A nanobody against a Mammaliicoccus UPF0358 protein

The starting design was a 124-residue nanobody set against a helical face of the Mammaliicoccus UPF0358 protein SAMEA4384403_01712. All structures were generated by a model, and every effect on binding was predicted from them, not measured.

Target sequence: MHYDAEICQKAYDQLYNDSEKILQLIKVQMDNLTMPQCPLYEEVLDTQMFGLQKEVDFAVQIGLVDREKGQTLMASLEKELSKLHDAFTNA

Starting nanobody: QVQLQESGGGLVQAGGSLRLSCAASGRTSSVYYMGWFRQAPGKEREFVAAIAWRVDRTYDADSVKGRFAISRDNAKNTVYLQMNSLKPEDTAVYYCAAKRGFSEDWGEDDFAYWGQGTQVTVSS

Predicted complex (target, then binder):
């Protein structure tokens, strides 16, 4: 299937915006590590990542977003999330 | 670096049950799935089951669906594979594996860390 470049960019921009929302949640938790932490936040963040992975998979499967671009977006966010999980384990 | 240690393998009669355990240690913070693979003599290693580390999501291969159940105990950093209604064709070395990403791709190359394996033998 072949799409206009503008629609493909709009799809990627939406995925990027969604990834930034998750990154913001990660940053809030990183800034609050000295407060009592609820174990459910780890589950909530992982749940958000599963949702984003499904969005990326959909966009890649229908040809709106390049597989490599989708993988790179997920990998960068996975790296940031792992830092937070490290901090929870070590705090 | 994540280290995985399987246990619980052995010899069991057809129709019987066995529970495998896999203890994870090291930097498990980057692990998002744990899973089991198996390899019968002369065959390629095949996916059996996977479980998300922090969310209640599981995946089973069709060949074991309804007979095997994967579970976890995060307090012990351990995953389990409950194997029921065992058949001679379930005979294999079972490997524990860990995955660092959220994708639902279950190939050998998608898993970053591996245990050394535990033998399961099902006699007829």
């Amino acid at each position: 299937m072949h799409y206009d470049a503008e629609i493909c960019q709009k799809a990627y921009d939406q995925l990027y915006n969604d990834s930034e929302k998750i990154l913001q949640l990660i940053k809030v938790q990183m800034d609050n590590l000295t407060m009592p932490q609820c174990p459910l936040y780890e589950e909530v963040l992982d749940t958000q990542m599963f949702g984003l992975q499904k969005e990326v998979d959909f966009a890649v499967q229908i040809g709106l977003v390049d597989r490599e671009k989708g993988q790179t977006l997920m990998a960068s966010l996975e790296k940031e999330l792992s830092k937070l999980h490290d901090a929870f384990t070590n705090a | 670096q994540v280290q995985l240690q399987e246990s619980g393998g052995g010899l069991v009669q057809a129709g019987g049950s066995l529970r495998l355990s896999c203890a994870a240690s090291g930097r498990t913070s980057s692990v998002y799935y744990m899973g089991w693979f198996r390899q019968a003599p002369g065959k390629e290693r095949e996916f059996v089951a996977a479980i998300a580390w922090r969310v209640d999501r599981t995946y089973d291969a069709d060949s074991v669906k309804g007979r095997f159940a994967i579970s976890r105990d995060n307090a012990k950093n351990t995953v389990y594979l409950q194997m029921n209604s065992l058949k001679p064709e379930d005979t294999a070395v079972y490997y524990c594996a860990a995955k660092r990403g959220f994708s639902e791709d279950w190939g050998e190359d998608d898993f970053a860390y591996w245990g050394q394996g535990t033998q399961v033998t099902v006699s007829s």

Numbering runs sequentially along each chain, not by an antibody scheme. In CDR1, Arg27 and Ser29 met target Asp86, while Tyr32 hydrogen-bonded to the backbone of target Glu78 and Ser82. In CDR2, Arg54 formed a salt bridge with target Asp46, and Ala52, Val55 and Arg57 gathered around target Phe50. In CDR3, Phe102 lay against target Asp46, Met49, Phe50, Gln53, Glu78 and Leu81, and Glu104 paired with target Lys54. This was the initial working design.

The first mutant combined Phe102 to Tyr with Ser103 to Arg. Besides its side-chain contacts, Phe102 had a backbone hydrogen bond to target Glu78, and Ser103 had one to target Gln53. The pair was predicted to be very harmful. The nanobody took a different pose, with Tyr102 off target Phe50 and Gln53 and Arg103 against target Asp46. The added hydroxyl or the bulky arginine may have unseated the loop.

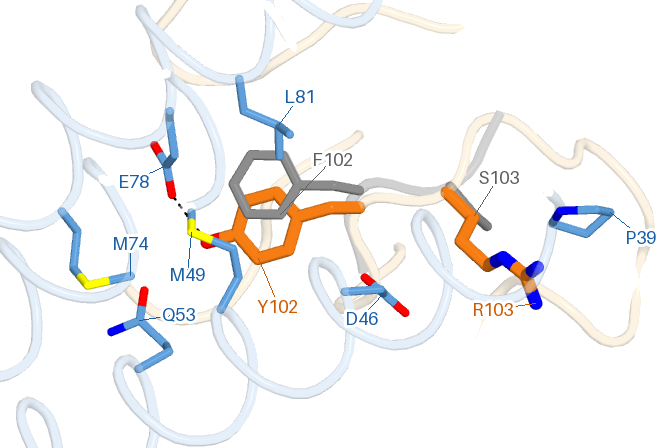
Phe102 to Tyr and Ser103 to Arg near target Asp46, Met49 and Glu78, with the old binder overlaid on the new pose, old side chains gray, new ones orange and target residues blue. In every panel, a dashed line is a polar contact in that particular model; the discussion ignores those that don't recur across predictions.

Ser29 to Leu came with Ala52 to Ser. Ser29 had touched target His85 and hydrogen-bonded to Asp86, and Ala52 had rested on target Phe50. This mutant was far less likely to bind, by the model, which could not place it reliably. Leucine cannot supply serine's side-chain hydrogen bond, and a hydroxyl at 52 may suit the aromatic surface poorly.

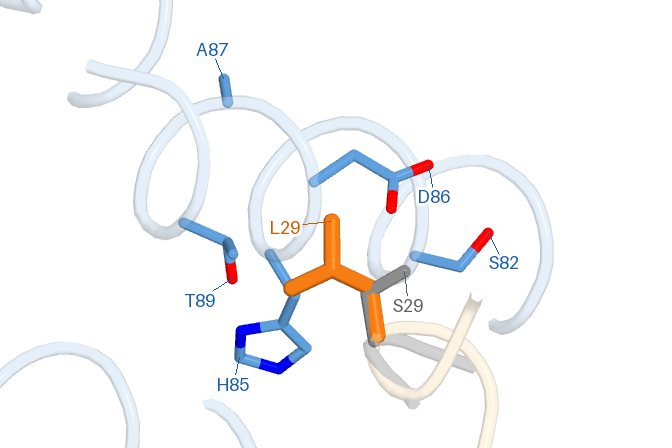
Ser29 to Leu on the earlier pose, near target His85 and Asp86.

Ser29 to His and Val55 to Lys altered the same CDR1 contact and a valine lying against target Asp46 and Phe50. The mutant underperformed in silico. His29 kept only target His85, Lys55 kept only target Phe50, and Tyr32 lost its hydrogen bonds to the target backbone. The larger histidine may have displaced CDR1.

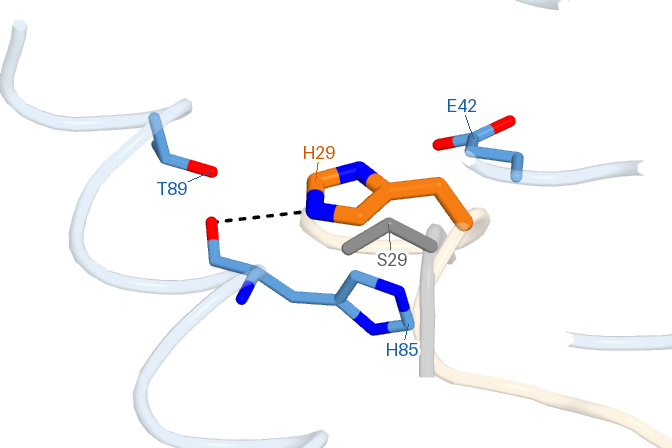
Ser29 to His near target His85 and Thr89, with the old binder overlaid.

Tyr33 to Ala and Arg54 to Glu replaced a ring touching target Phe50 and the arginine spanning target Asp46 and His85. They were predicted to diminish binding severely, and no dependable pose emerged. Glutamate would face a like charge where the salt bridge had been, which probably contributed.

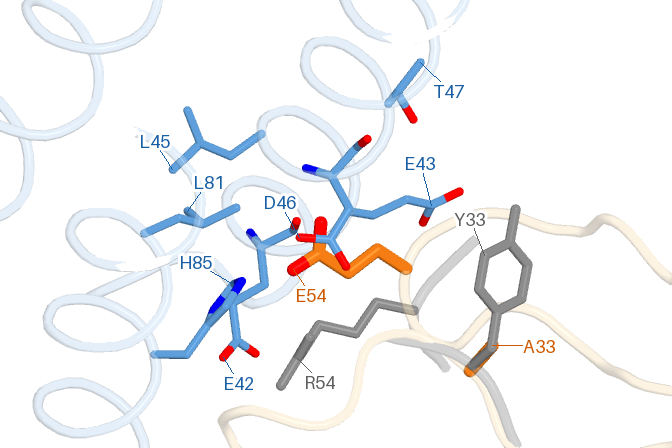
Tyr33 to Ala and Arg54 to Glu on the earlier pose, near target Glu42, Asp46 and His85.

Ser29 to Leu was next paired with Phe102 to Asn, changing the serine at target Asp86 and the ring between target Met49 and Leu81. The mutant ranked far lower, with its placement uncertain. A small polar amide would presumably cover that partly hydrophobic patch poorly.

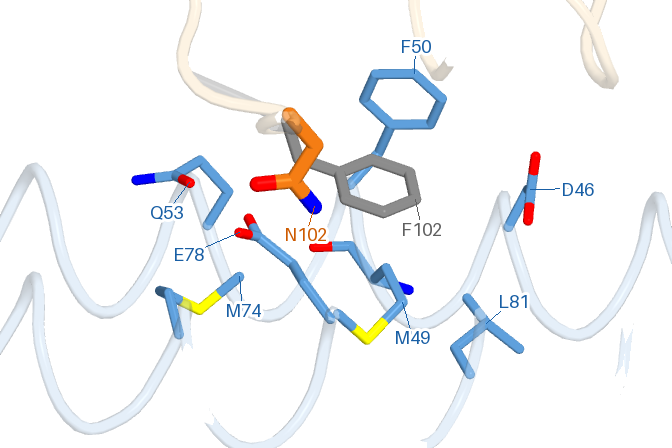
Phe102 to Asn on the earlier pose, near target Met49, Phe50 and Leu81.

Arg54 to Gln and Arg57 to Asn removed the partner of target Asp46 and an arginine that touched target Phe50 near the like charge of Lys54. The prediction was strongly harmful, and the model settled on no pose. Any relief of repulsion at 57 was apparently outweighed, perhaps by loss of the salt bridge.

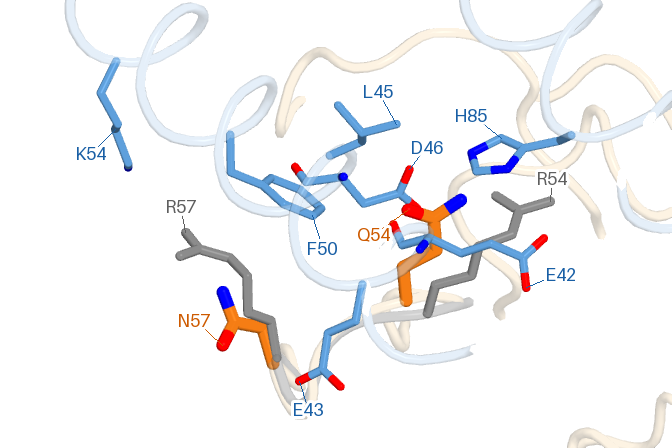
Arg54 to Gln and Arg57 to Asn on the earlier pose, near target Asp46, Phe50 and Lys54.

Tyr32 to Ile accompanied Arg54 to Gln. Both old residues had touched target His85, with Tyr32 also reaching target Leu81 and the helix backbone, and Arg54 target Asp46. This mutant underperformed badly in silico and lacked a reliable placement. Isoleucine has no hydroxyl and glutamine no charge, so both polar anchors were probably weakened.

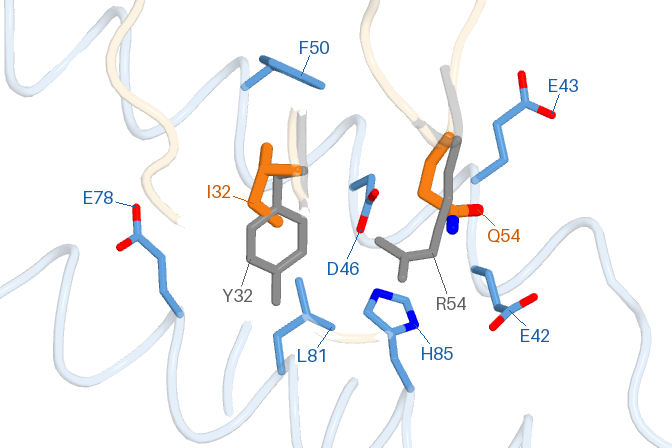
Tyr32 to Ile and Arg54 to Gln on the earlier pose, near target Asp46, Glu78 and His85.

Val55 to Arg was combined with Gly101 to Ser. The valine had met target Asp46 and Phe50, and the glycine only grazed target Glu78. The pair was predicted to boost binding and became the working design. Arg55 kept valine's contacts and added target Thr47, while Ser101 stayed marginal. Tyr32 gained contact with target Glu78 but left His85, and Tyr33 and Ala52 eased off target Phe50. Arginine's reach may suit this acidic stretch, though the earlier lysine mutant suggested that charge alone was not enough.

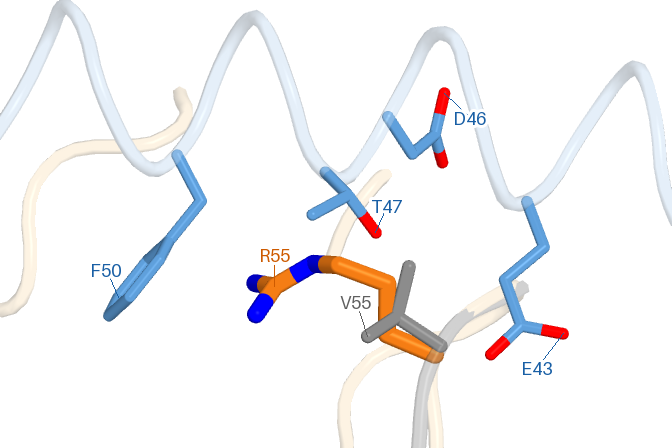
Val55 to Arg near target Glu43, Asp46, Thr47 and Phe50.

Ser29 to Gly and Gly107 to Ser changed the residue against target His85 and Asp86 and a CDR3 position with no lasting target contact. The mutant ranked higher, and both mutations were carried forward. Gly29 hydrogen-bonded to target Asp86 through its backbone, Arg54 gained a hydrogen bond to target His85, and Phe102 was again against target Phe50. Ser107 stayed clear. Dropping the side chain at 29 may have let CDR1 sit closer.

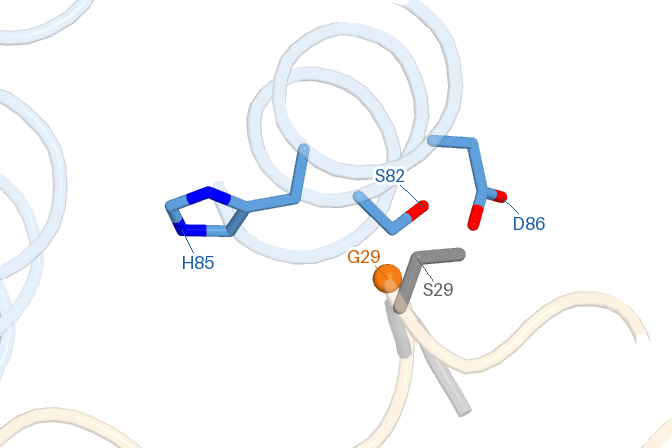
Ser29 to Gly near target Ser82, His85 and Asp86.

Arg27 to Ser and Arg54 to Tyr replaced the arginines at target Asp86 and Asp46, respectively. By the model, binding became much less likely. The pose shifted, neither new residue held a contact, and Arg55 and Phe102 lost target Thr47 and Phe50, respectively. The aspartates probably needed their positive partners.

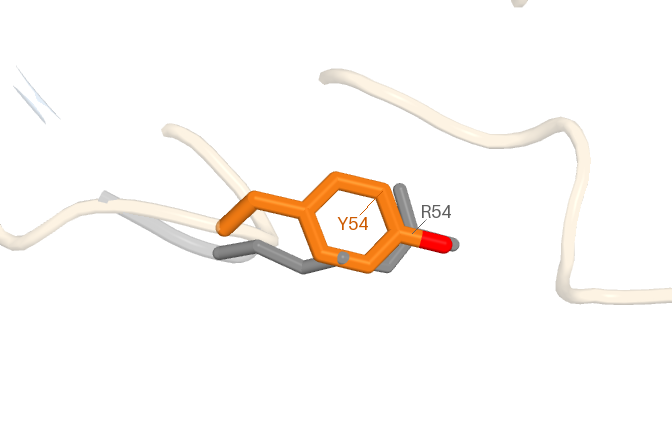
Arg54 to Tyr, with the old binder overlaid and no target residue in view.

Gly29 to Asn came with Tyr33 to Phe. The glycine backbone had bonded to target Asp86, while Tyr33 just brushed target Phe50. The mutations were predicted to be very harmful. Asn29 moved to target His85 and Thr89, and Phe33 made no lasting contact. Ser30 gained a hydrogen bond to target Ser82, but Tyr32 lost its bonds to the target backbone, suggesting that CDR1 had slipped.

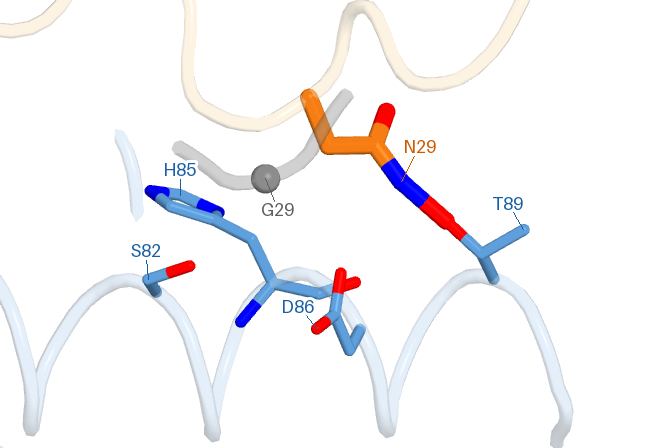
Gly29 to Asn near target His85, Asp86 and Thr89.

Ser103 to Asn and Ala112 to Asp changed a residue bonded to target Gln53 and one away from the interface. They were predicted to be harmless but no help, and were not kept. Asn103 preserved the bond, as expected of one made by the backbone. Asp112 stayed clear, and Arg54 lost its hydrogen bond to target His85.

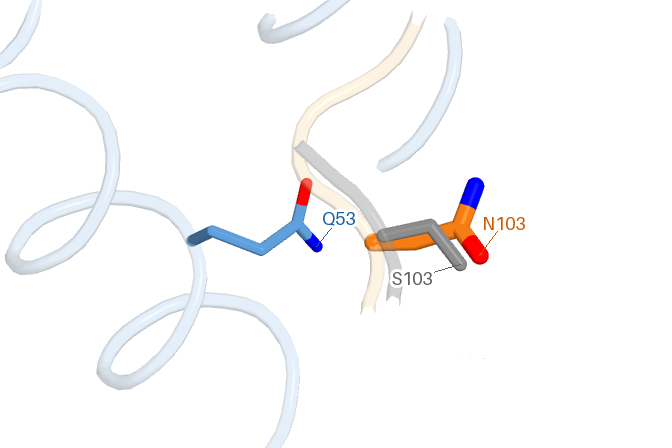
Ser103 to Asn beside target Gln53.

Gly29 to Val and Phe102 to Leu altered the close approach to target Asp86 and the ring over target Met49, Phe50 and Leu81. The mutant ranked much lower and could not be placed with confidence. Valine may have crowded CDR1, and leucine may have lacked the ring's breadth.

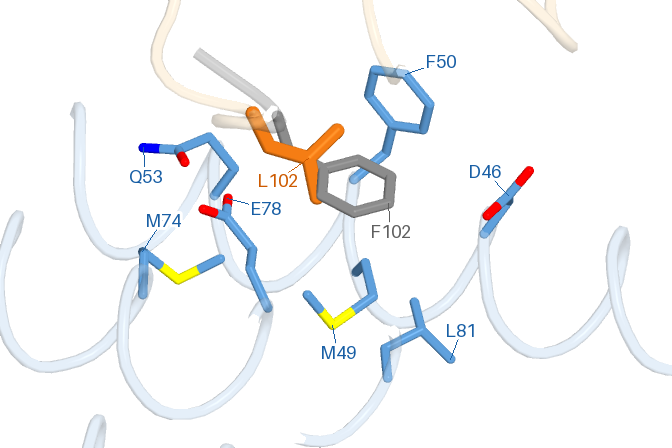
Phe102 to Leu near target Met49, Phe50 and Leu81.

Arg55 to Met joined Phe102 to Tyr. Both old residues had touched target Asp46 and Phe50, with Arg55 also on Thr47. A steep drop in binding was predicted. Met55 kept the arginine's contacts. Tyr102 hydrogen-bonded to target Asp46 but lost target Leu81 and the backbone bond to Glu78, and Tyr32 lost its bond to target Ser82. The hydroxyl may have pulled the ring out of position.

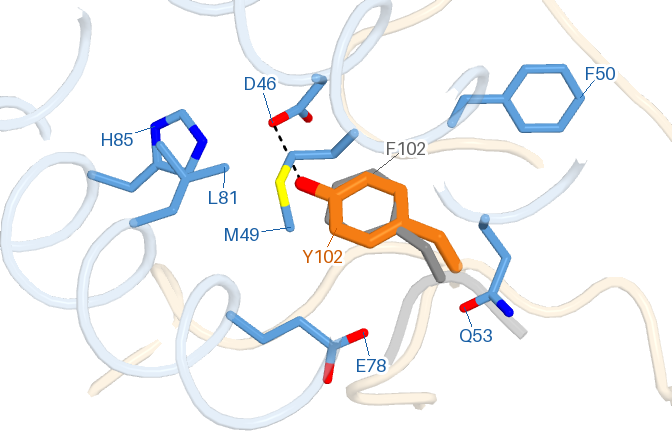
Phe102 to Tyr near target Asp46, Glu78 and Leu81.

Gly29 to Thr and Arg55 to His changed the residues at target Asp86 and across target Asp46, Thr47 and Phe50. The mutant underperformed heavily in silico. Thr29 touched target His85 and lost the bond to Asp86. His55 hydrogen-bonded to target Glu43 and Thr47 but left Asp46. The new bonds apparently did not make up for the contacts lost at the aspartates.

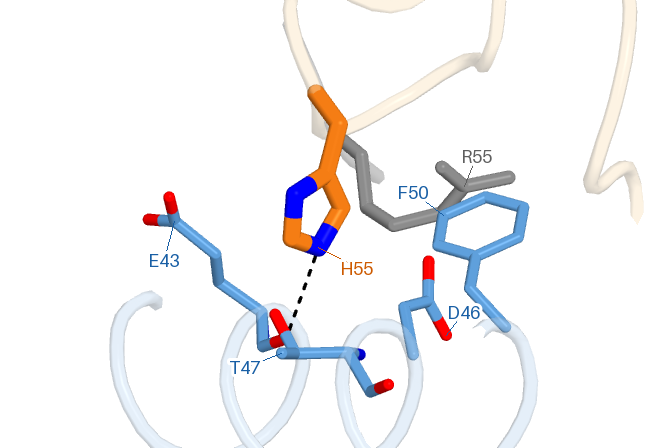
Arg55 to His near target Glu43, Asp46, Thr47 and Phe50.

Ser30 to Gly was paired with Asp110 to Glu. Ser30 only skimmed target Ser82 and Asp86, and Asp110 in CDR3 had no lasting contact. The pair was predicted to be helpful and entered the working design. The contacts were essentially unchanged and did not explain the gain.

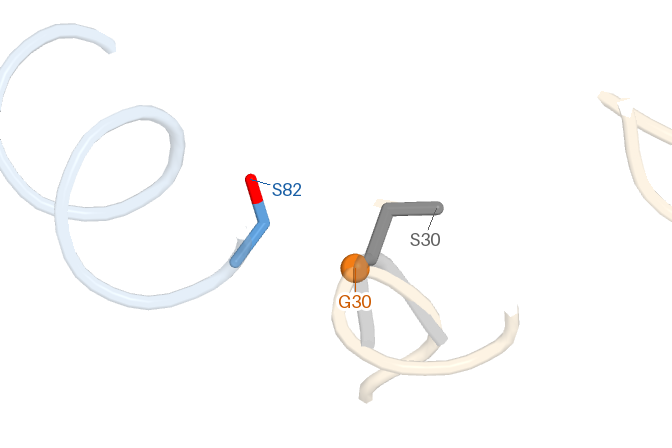
Ser30 to Gly beside target Ser82.

Arg55 to Leu and Phe102 to Tyr again changed both residues lying over target Asp46 and Phe50. This mutant was far less likely to bind, by the model. Tyr102 hydrogen-bonded to target Asp46, and neither new residue touched target Phe50. Uncovering that ring or losing the charge at 55 may have been responsible.

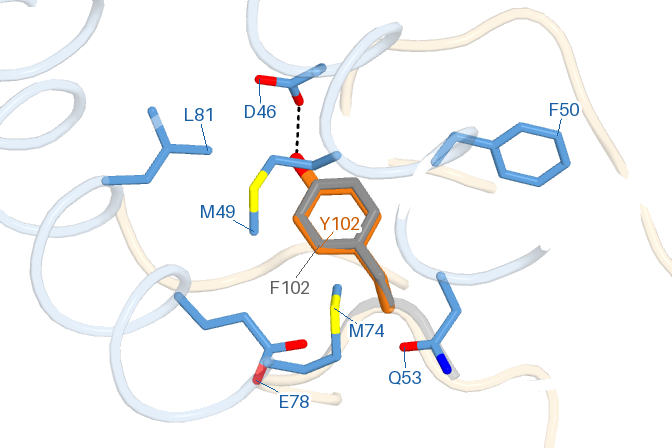
Phe102 to Tyr near target Asp46, Met49 and Phe50.

The best design carried Ser29 to Gly, Ser30 to Gly, Val55 to Arg, Gly101 to Ser, Gly107 to Ser and Asp110 to Glu. It ranked far higher than the start, with a confidently predicted interface.

Final nanobody: QVQLQESGGGLVQAGGSLRLSCAASGRTGGVYYMGWFRQAPGKEREFVAAIAWRRDRTYDADSVKGRFAISRDNAKNTVYLQMNSLKPEDTAVYYCAAKRSFSEDWSEDEFAYWGQGTQVTVSS

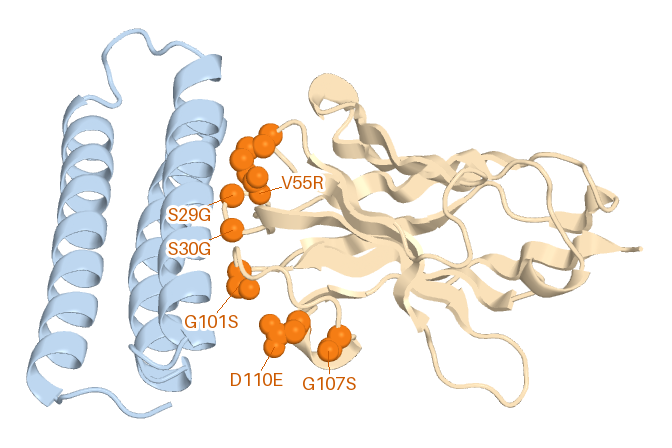
The final complex, with the target pale blue, the nanobody pale orange and the changed side chains as orange spheres.

Every mutation came in a pair, so preferences at single positions remain inferences. The predictions favored a binder with Phe102 covering target Met49, Phe50 and Leu81, and with Arg54 and Arg27 answering target Asp46 and Asp86. They favored arginine at 55 across target Asp46, Thr47 and Phe50, glycine at 29 with its backbone bonded to target Asp86, and Tyr32 bonded to the target helix. Glu104 kept its salt bridge with target Lys54, and position 103 tolerated serine or asparagine. The predictions argued against side chains larger than serine at 29, against removing the charge at 54, and against tyrosine, leucine or asparagine at 102, even where the replacement offered a new hydrogen bond.